# Designing a minibinder against a DUF721 domain-containing protein

The target is a DUF721 domain-containing protein from Gemmatimonadota.

Target sequence: MPDRPSRPTPLGDVLASVLAQAGITDRVAQASVVPEWASLVGAQIAAVTEPLSVAPDGTLFVAVTTHAWMTELSLLEPELLKQLNGVPGRPPIGRLRLVLKR

Starting binder sequence: SPMLELVRLLKRRLKKVYRSPKKEGVRIMDELIREVEELPEITPDIVKIIEILKLLRKFVELNPPEEAKKVLRRVIRAVEEGEEIEEELEQ

Predicted structure:
């Protein structure tokens, strides 16, 4: 009869290790700019935009309702990045990618 | 056993998230979290599993689907290994 091994690692600890090795905590922290968008950029910009996702390279994709606002937001990108990156310890957003909202 | 049933539930739901569009995947994750939170006995391991599911759910919601699928595959593999262990313990 085969000997049974010692008690295996609890499943919760195994799953925690998988997520830690994938760097998920930092990626979730970085991507938290999405639910915080309105508070970070202000109500006026939030009303004409929809943050979509953060890519692994730090690019935030944002849907914008009109071409006019795409032009304005492109000019504001450096200031928007400063606002998005004001949280200490959060991995930075490196750039915005603006797409027209359908 | 309750743990084997939980592990099989995790496997089924996470595989469904893997093959689903983002918004449906997030809904499946929310329902899974609720199902685990409503178990009659919450052990320290189950508390940890709930915390991990909540973090994974945020990752699925906030990140590109191709990145979410890479992580989901690794998580599903770990759950499948856990299933094998639990099946041996019941024999």

All structures here are predicted, and every binding outcome is computed from their interfaces rather than measured.

## The binder's third and fourth helices

Y18->E/I52->V/G82->Y in the binder is expected to raise affinity for the target. Where G82 made no stable contact, Y82 reaches from helix 4 to lie against target P10, L11 and V14 and hydrogen bond to the backbone of T9 and L11. V52, in helix 3, keeps isoleucine's contacts with target L15, A16 and L19, and position 18 stays outside the interface. The tyrosine probably supplies the gain, outweighing lost hydrogen bonds from binder N63 to target R27 and binder R74 to target Q21. All three substitutions enter the running best.

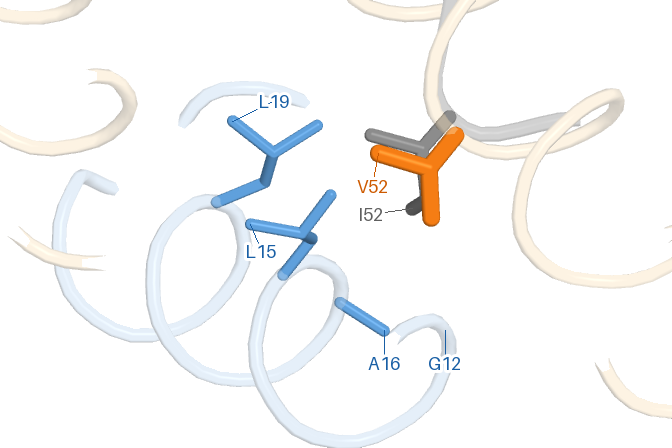
I52->V beside target G12, L15, A16 and L19, with the old side chain gray, the new one orange and target residues blue. Throughout, dashed lines are the polar contacts of just the one model drawn; the description keeps to bonds found in a majority of the models.

After D45->N/L56->F/E67->Q/R74->E, predicted affinity is lower. In helix 3, N45 keeps aspartate's hydrogen bond to the target's G12 backbone but loses the one to L11. In helix 4, Q67 gives up the salt bridge to target R27 and rests against target P56. F56 still meets target L19, and position 74 remains marginal. Removing either carboxylate could explain the decline, and the running best stands.

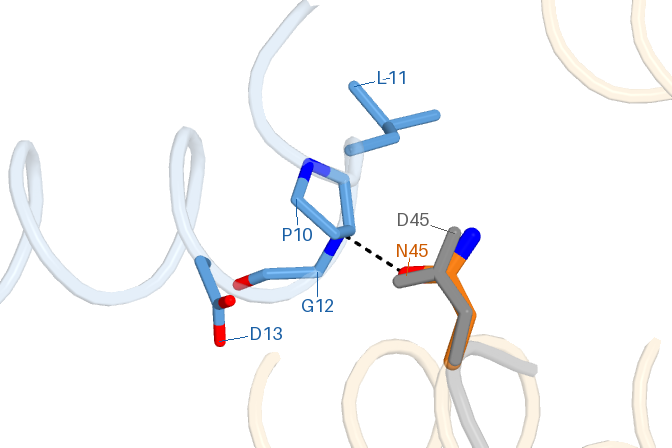
D45->N beside target P10, L11, G12 and D13.

The R34->E/V52->A/L89->A variant should bind about as well as the running best. A52 retains only target L15, which binder I49 now also touches. A89 lets go of target P8, and position 34 makes no contact. Binder D45 and Y82 each lose a hydrogen bond to the target backbone, and Y82 leaves target P10. The contacts do not explain why these losses cost so little. The variant is not kept.

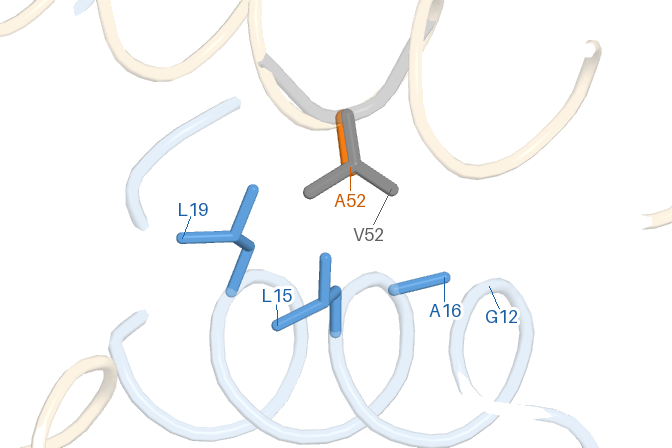
V52->A beside target G12, L15, A16 and L19.

## The target's helical surface and its edges

Where L55->F/N63->A is made, the binder's modelled affinity slips. L55, in helix 3, sits against target L19, I24 and V28, whereas F55 exchanges L19 for T25. In the following loop, A63 only grazes target R27, which asparagine contacted more fully. A rigid ring may fit this hydrophobic patch less well than leucine, although the step does not separate the two changes. Neither is retained here.

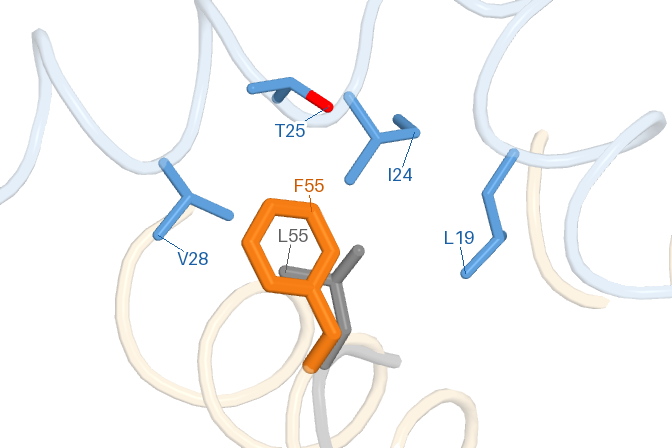
L55->F beside target L19, I24, T25 and V28.

Compared with the running best, the binder carrying K48->Y/L62->I/V79->M shows a large predicted loss of affinity. It cannot be placed on the target with confidence, so its contacts are unknown. Beforehand, binder K48 lay against target G12, binder L62 against target A31 and P35, and binder V79 against target L15. Changing shape at any of these sites could be responsible, and the variant is discarded.

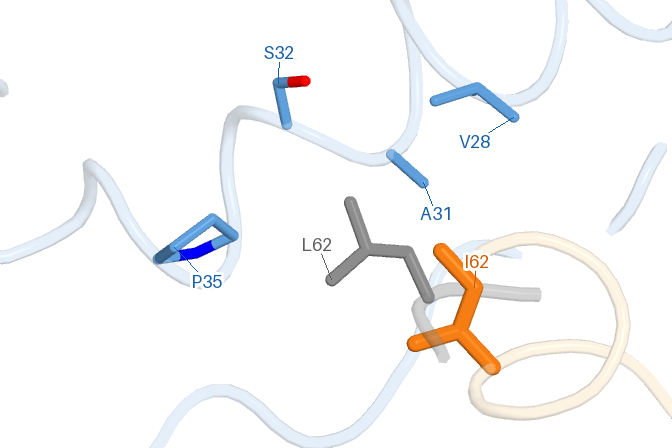
L62->I beside target V28, A31, S32 and P35.

For K48->Y/I49->V/R74->Y/I85->M, the prediction is a large affinity loss. Y48 spreads from target G12 onto D13 and A16, and V49 still touches target L11, as binder M3, L6 and D45 now do. Y74 merely brushes target V18, and M85 loses a faint contact with target P8. The added contacts do not account for the result. K48->Y recurs from the previous step, suggesting that a ring is a poor replacement for lysine near the acidic target D13. The running best is unchanged.

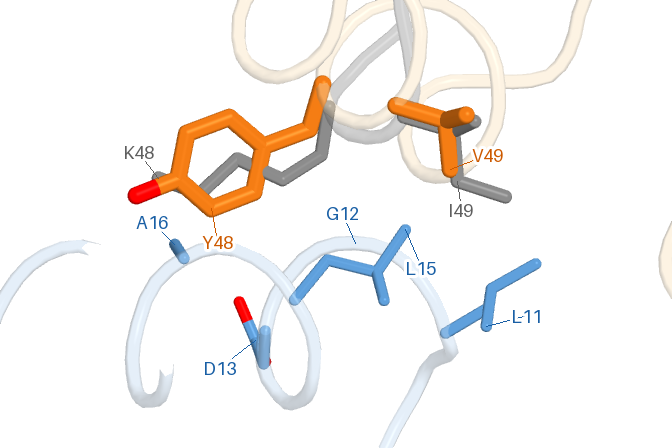
K48->Y and I49->V beside target L11, G12, D13, L15 and A16.

V47->E/K58->R/N63->S is expected to leave affinity essentially intact. Position 47 makes no contact, R58 lies against target V28 as lysine did, and S63 only skims target R27, S53 and V54. Binder L62 picks up target V34, and binder E67 picks up target P56. Lysine and arginine both offer a long aliphatic stem, which may be all that position 58 needs. The variant is not adopted.

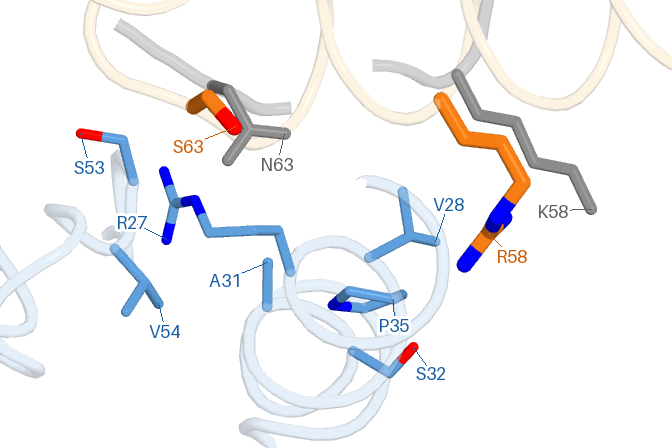
K58->R and N63->S beside target R27, V28, A31, S32, P35, S53 and V54.

After K48->H/L62->Y/E67->I/Y82->L, predicted affinity is far lower. L82 still touches target L11 and V14 but loses tyrosine's backbone hydrogen bonds and its contact with target P10. I67 cannot form the salt bridge to target R27. H48 gains a hydrogen bond to target D13, while Y62 shifts from target A31 to V34 and makes a backbone hydrogen bond with target V54. These new bonds apparently fail to offset what is removed, and the running best stays.

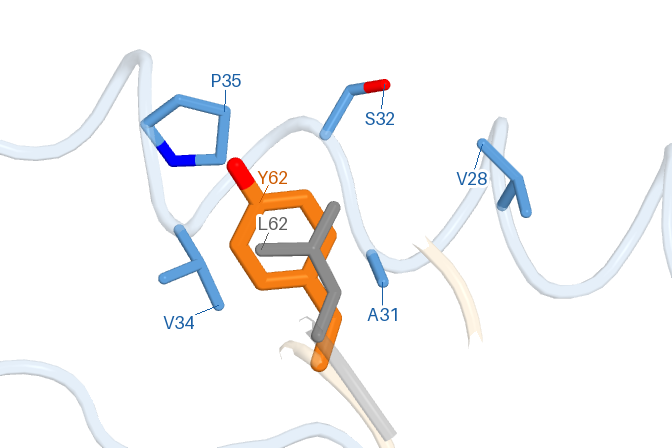
L62->Y beside target V28, A31, S32, V34 and P35.

## The two ends of the interface

The L56->I/V79->W/L89->W variant should bind much less tightly than the running best. I56 keeps target L19, W79 adds target L11 to its contact with L15, and W89 extends from target P8 across R4, S6 and R7. Meanwhile, binder Y82 loses target P10 and its hydrogen bonds to the T9 and L11 backbone. The bulky tryptophans may push the target's N-terminal loop away from the tyrosine. The variant is dropped.

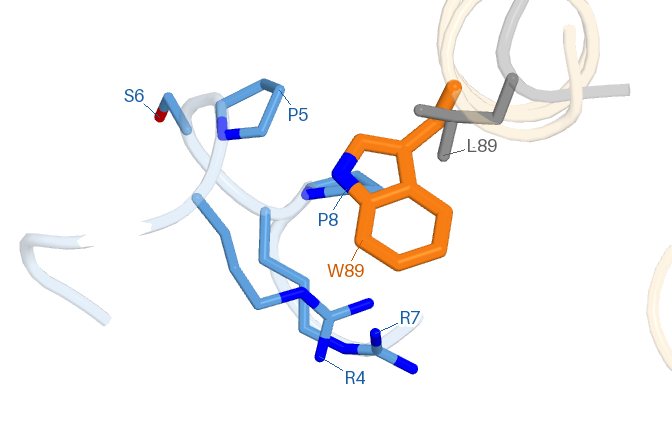
L89->W beside target R4, P5, S6, R7 and P8.

Where E88->D/L89->M is made, modelled affinity is roughly preserved. Position 88 makes no lasting contact, and M89 meets target P8 as leucine did. Together with the earlier alanine variant, this suggests that the end of helix 4 tolerates small or flexible side chains. The running best keeps E88 and L89.

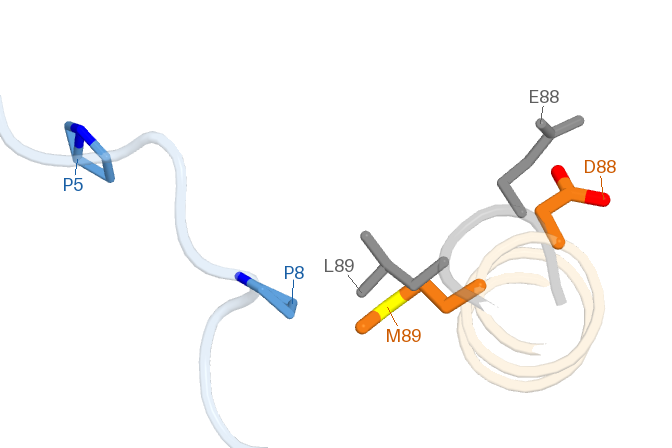
L89->M and E88->D beside target P5 and P8.

Compared with the running best, the binder carrying L62->R/I85->L shows a predicted loss of affinity. R62 keeps target A31 and P35, hydrogen bonds to target S32 and pairs its backbone with that of target V54. Binder P64 gains target A55, and position 85 still only brushes target P8. The contacts alone do not explain the loss, though placing a charge against a nonpolar patch may cost more than the new bonds repay. Neither substitution is kept.

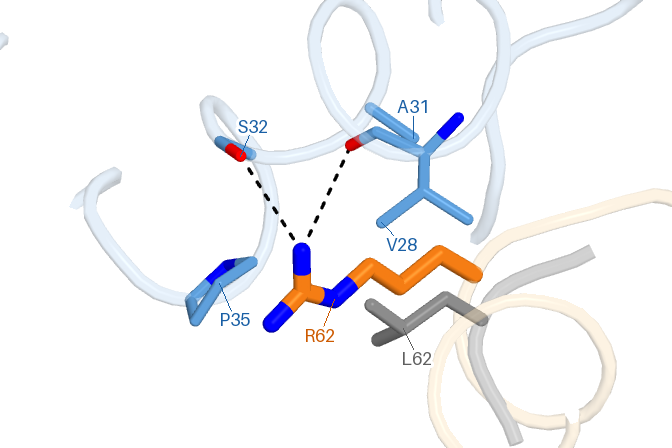
L62->R beside target V28, A31, S32 and P35.

## Along the binder's third helix

For I49->T/N63->A, the prediction is an affinity gain. T49 trades isoleucine's contact with target L11 for a hydrogen bond to the target's G12 backbone, while binder L6 and D45 close in on L11. G12 lies near the start of a target helix, where backbone groups often lack partners, so a small hydroxyl side chain is a plausible fit. A63 again only grazes target R27 and appeared earlier in a variant predicted to be weaker, making threonine the likelier contributor. Both substitutions join the running best.

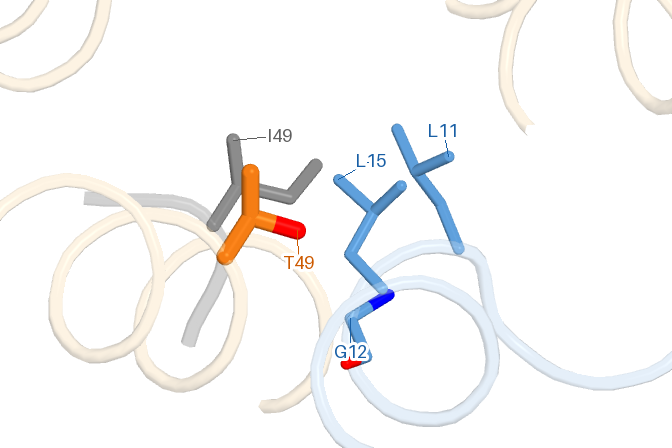
I49->T beside target L11, G12 and L15.

F59->I/L62->I/A63->K/R74->V is expected to lower affinity sharply. F59 spanned target I24, R27 and V28, but I59 only brushes target L19, and I62 and K63 make no stable contact. Binder L55 loses target I24 and V28, and binder L56 loses target L19. V74 moves from target A22 to V18, which binder A78 also touches, and binder K48 forms a salt bridge with target D13. The far end of helix 3 seems to disengage, perhaps because isoleucines cannot reproduce the reach of phenylalanine and leucine. The running best stands.

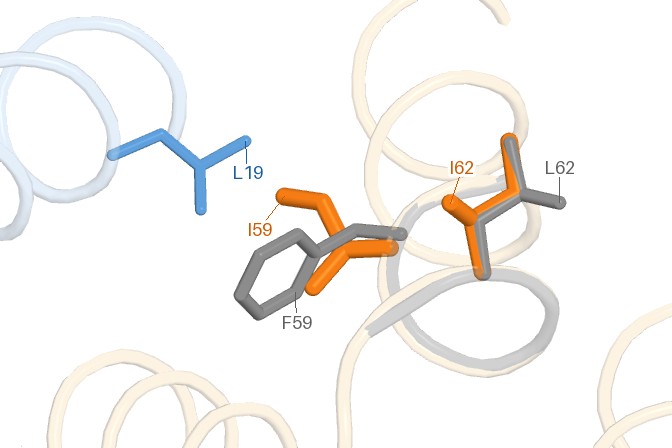
L62->I and F59->I with target L19, the old binder being superimposed on the new pose.

After K22->R/P44->E/K58->R/V71->I, predicted affinity is higher. Positions 22 and 44 do not touch the target, R58 keeps target V28, and I71 in helix 4 keeps target I24. With the same partners throughout, the contacts leave the gain unexplained. K58->R appeared earlier in a neutral variant, so fuller packing by I71 or an effect within the binder is more plausible. All four substitutions are carried forward.

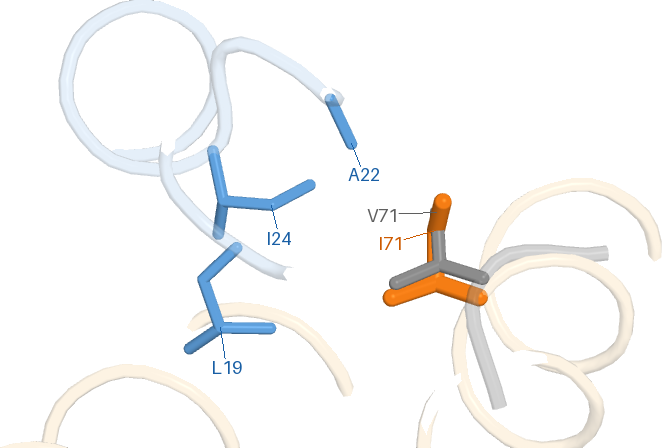
V71->I beside target L19, A22 and I24.

The V52->S/L55->F variant should bind far less tightly than the running best. S52 keeps target L15 but loses A16 and L19, while F55 touches the same target residues as leucine. Binder R74 gains target A22, and binder P64 loses target S53. Alanine at 52 shed the same contacts without evident cost, so serine's polarity is more suspect than its size. The ring at 55 may also contribute, having now appeared in two variants predicted to be weaker. Neither change is retained.

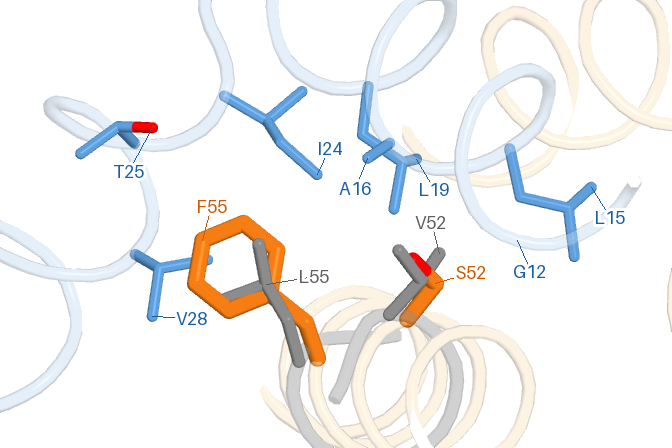
L55->F and V52->S beside target G12, L15, A16, L19, I24, T25 and V28.

Where K48->L/T49->H/E67->K/I85->T is made, modelled affinity falls steeply. No reliable bound arrangement emerges, so only the former contacts can be read. Binder K48 and T49 both engaged target G12, binder I85 touched target P8, and binder E67 paired with target R27. Histidine may be too large to replace threonine against the backbone, and K67 would likely repel the arginine. The variant is set aside.

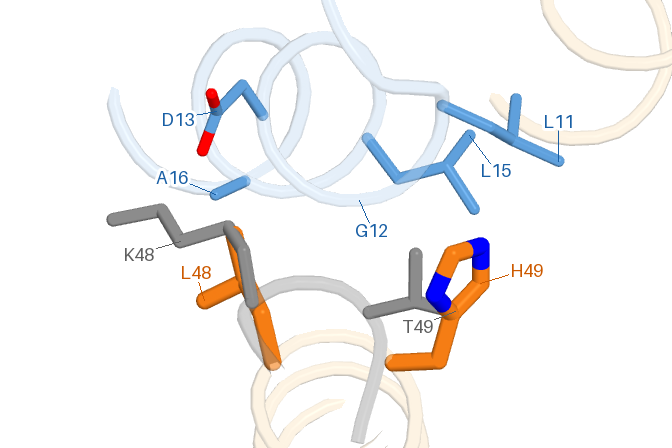
T49->H and K48->L beside target L11, G12, D13, L15 and A16.

Compared with the running best, the binder carrying M3->L/D45->I/F59->M shows a large predicted loss of affinity. I45 keeps target P10, but its nonpolar side chain cannot make aspartate's hydrogen bonds to the L11 and G12 backbone. Binder T49 also loses its bond to target G12, and binder P64 leaves target S53. M59 retains target I24 but not R27 or V28, while position 3 stays marginal. Weakening both ends of helix 3 probably explains the decline, and the variant is not kept.

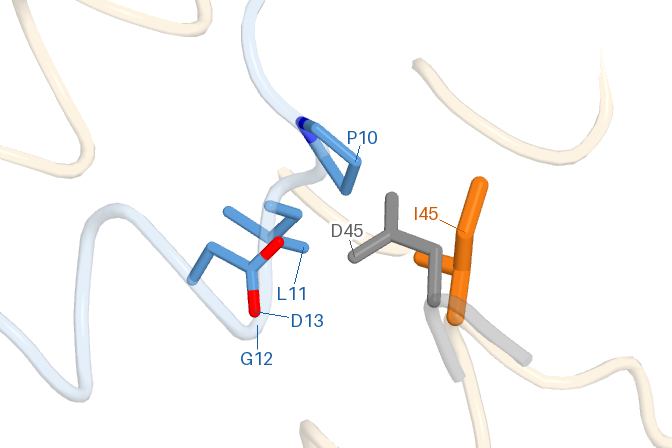
D45->I beside target P10, L11, G12 and D13.

## What the target asks of a binder

The best design overall carries Y18->E/K22->R/P44->E/I49->T/I52->V/K58->R/N63->A/V71->I/G82->Y. It has a confidently modelled interface and is predicted to bind far better than the starting design.

Final binder sequence: SPMLELVRLLKRRLKKVERSPRKEGVRIMDELIREVEELPEITEDIVKTIEVLKLLRRFVELAPPEEAKKILRRVIRAVEEYEEIEEELEQ

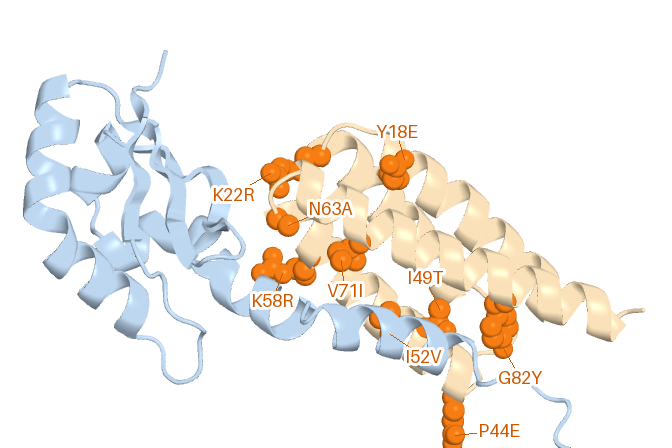
The final complex, with the target pale blue, the binder pale orange and side chains that differ from the start as orange spheres.

Because substitutions came in groups, the preferences at single positions are inferences. Where the target's N-terminal loop enters its helix, the predictions favor side chains that hydrogen bond to the backbone of T9, L11 and G12. Binder D45, T49 and Y82 do this, with the tyrosine ring also covering target P10, L11 and V14. Binder K48 is best kept nearby, since every variant replacing it is predicted to be much weaker.

Along the target's helices, the predictions favor hydrophobic side chains of the right shape. In the binder, this means a small nonpolar residue at 52, leucines at 55, 56 and 62, phenylalanine at 59 and probably isoleucine at 71. An acidic residue at binder position 67 complements target R27. Binder position 58 accepts lysine or arginine, and 63 accepts small side chains.

The predictions argue against rings at binder positions 48 and 55, serine at 52, isoleucine or arginine at 62, and bulky residues at 79 and 89. Extra contacts are not expected to help when they come at the expense of the backbone hydrogen bonds, the salt bridge or the fit of helix 3.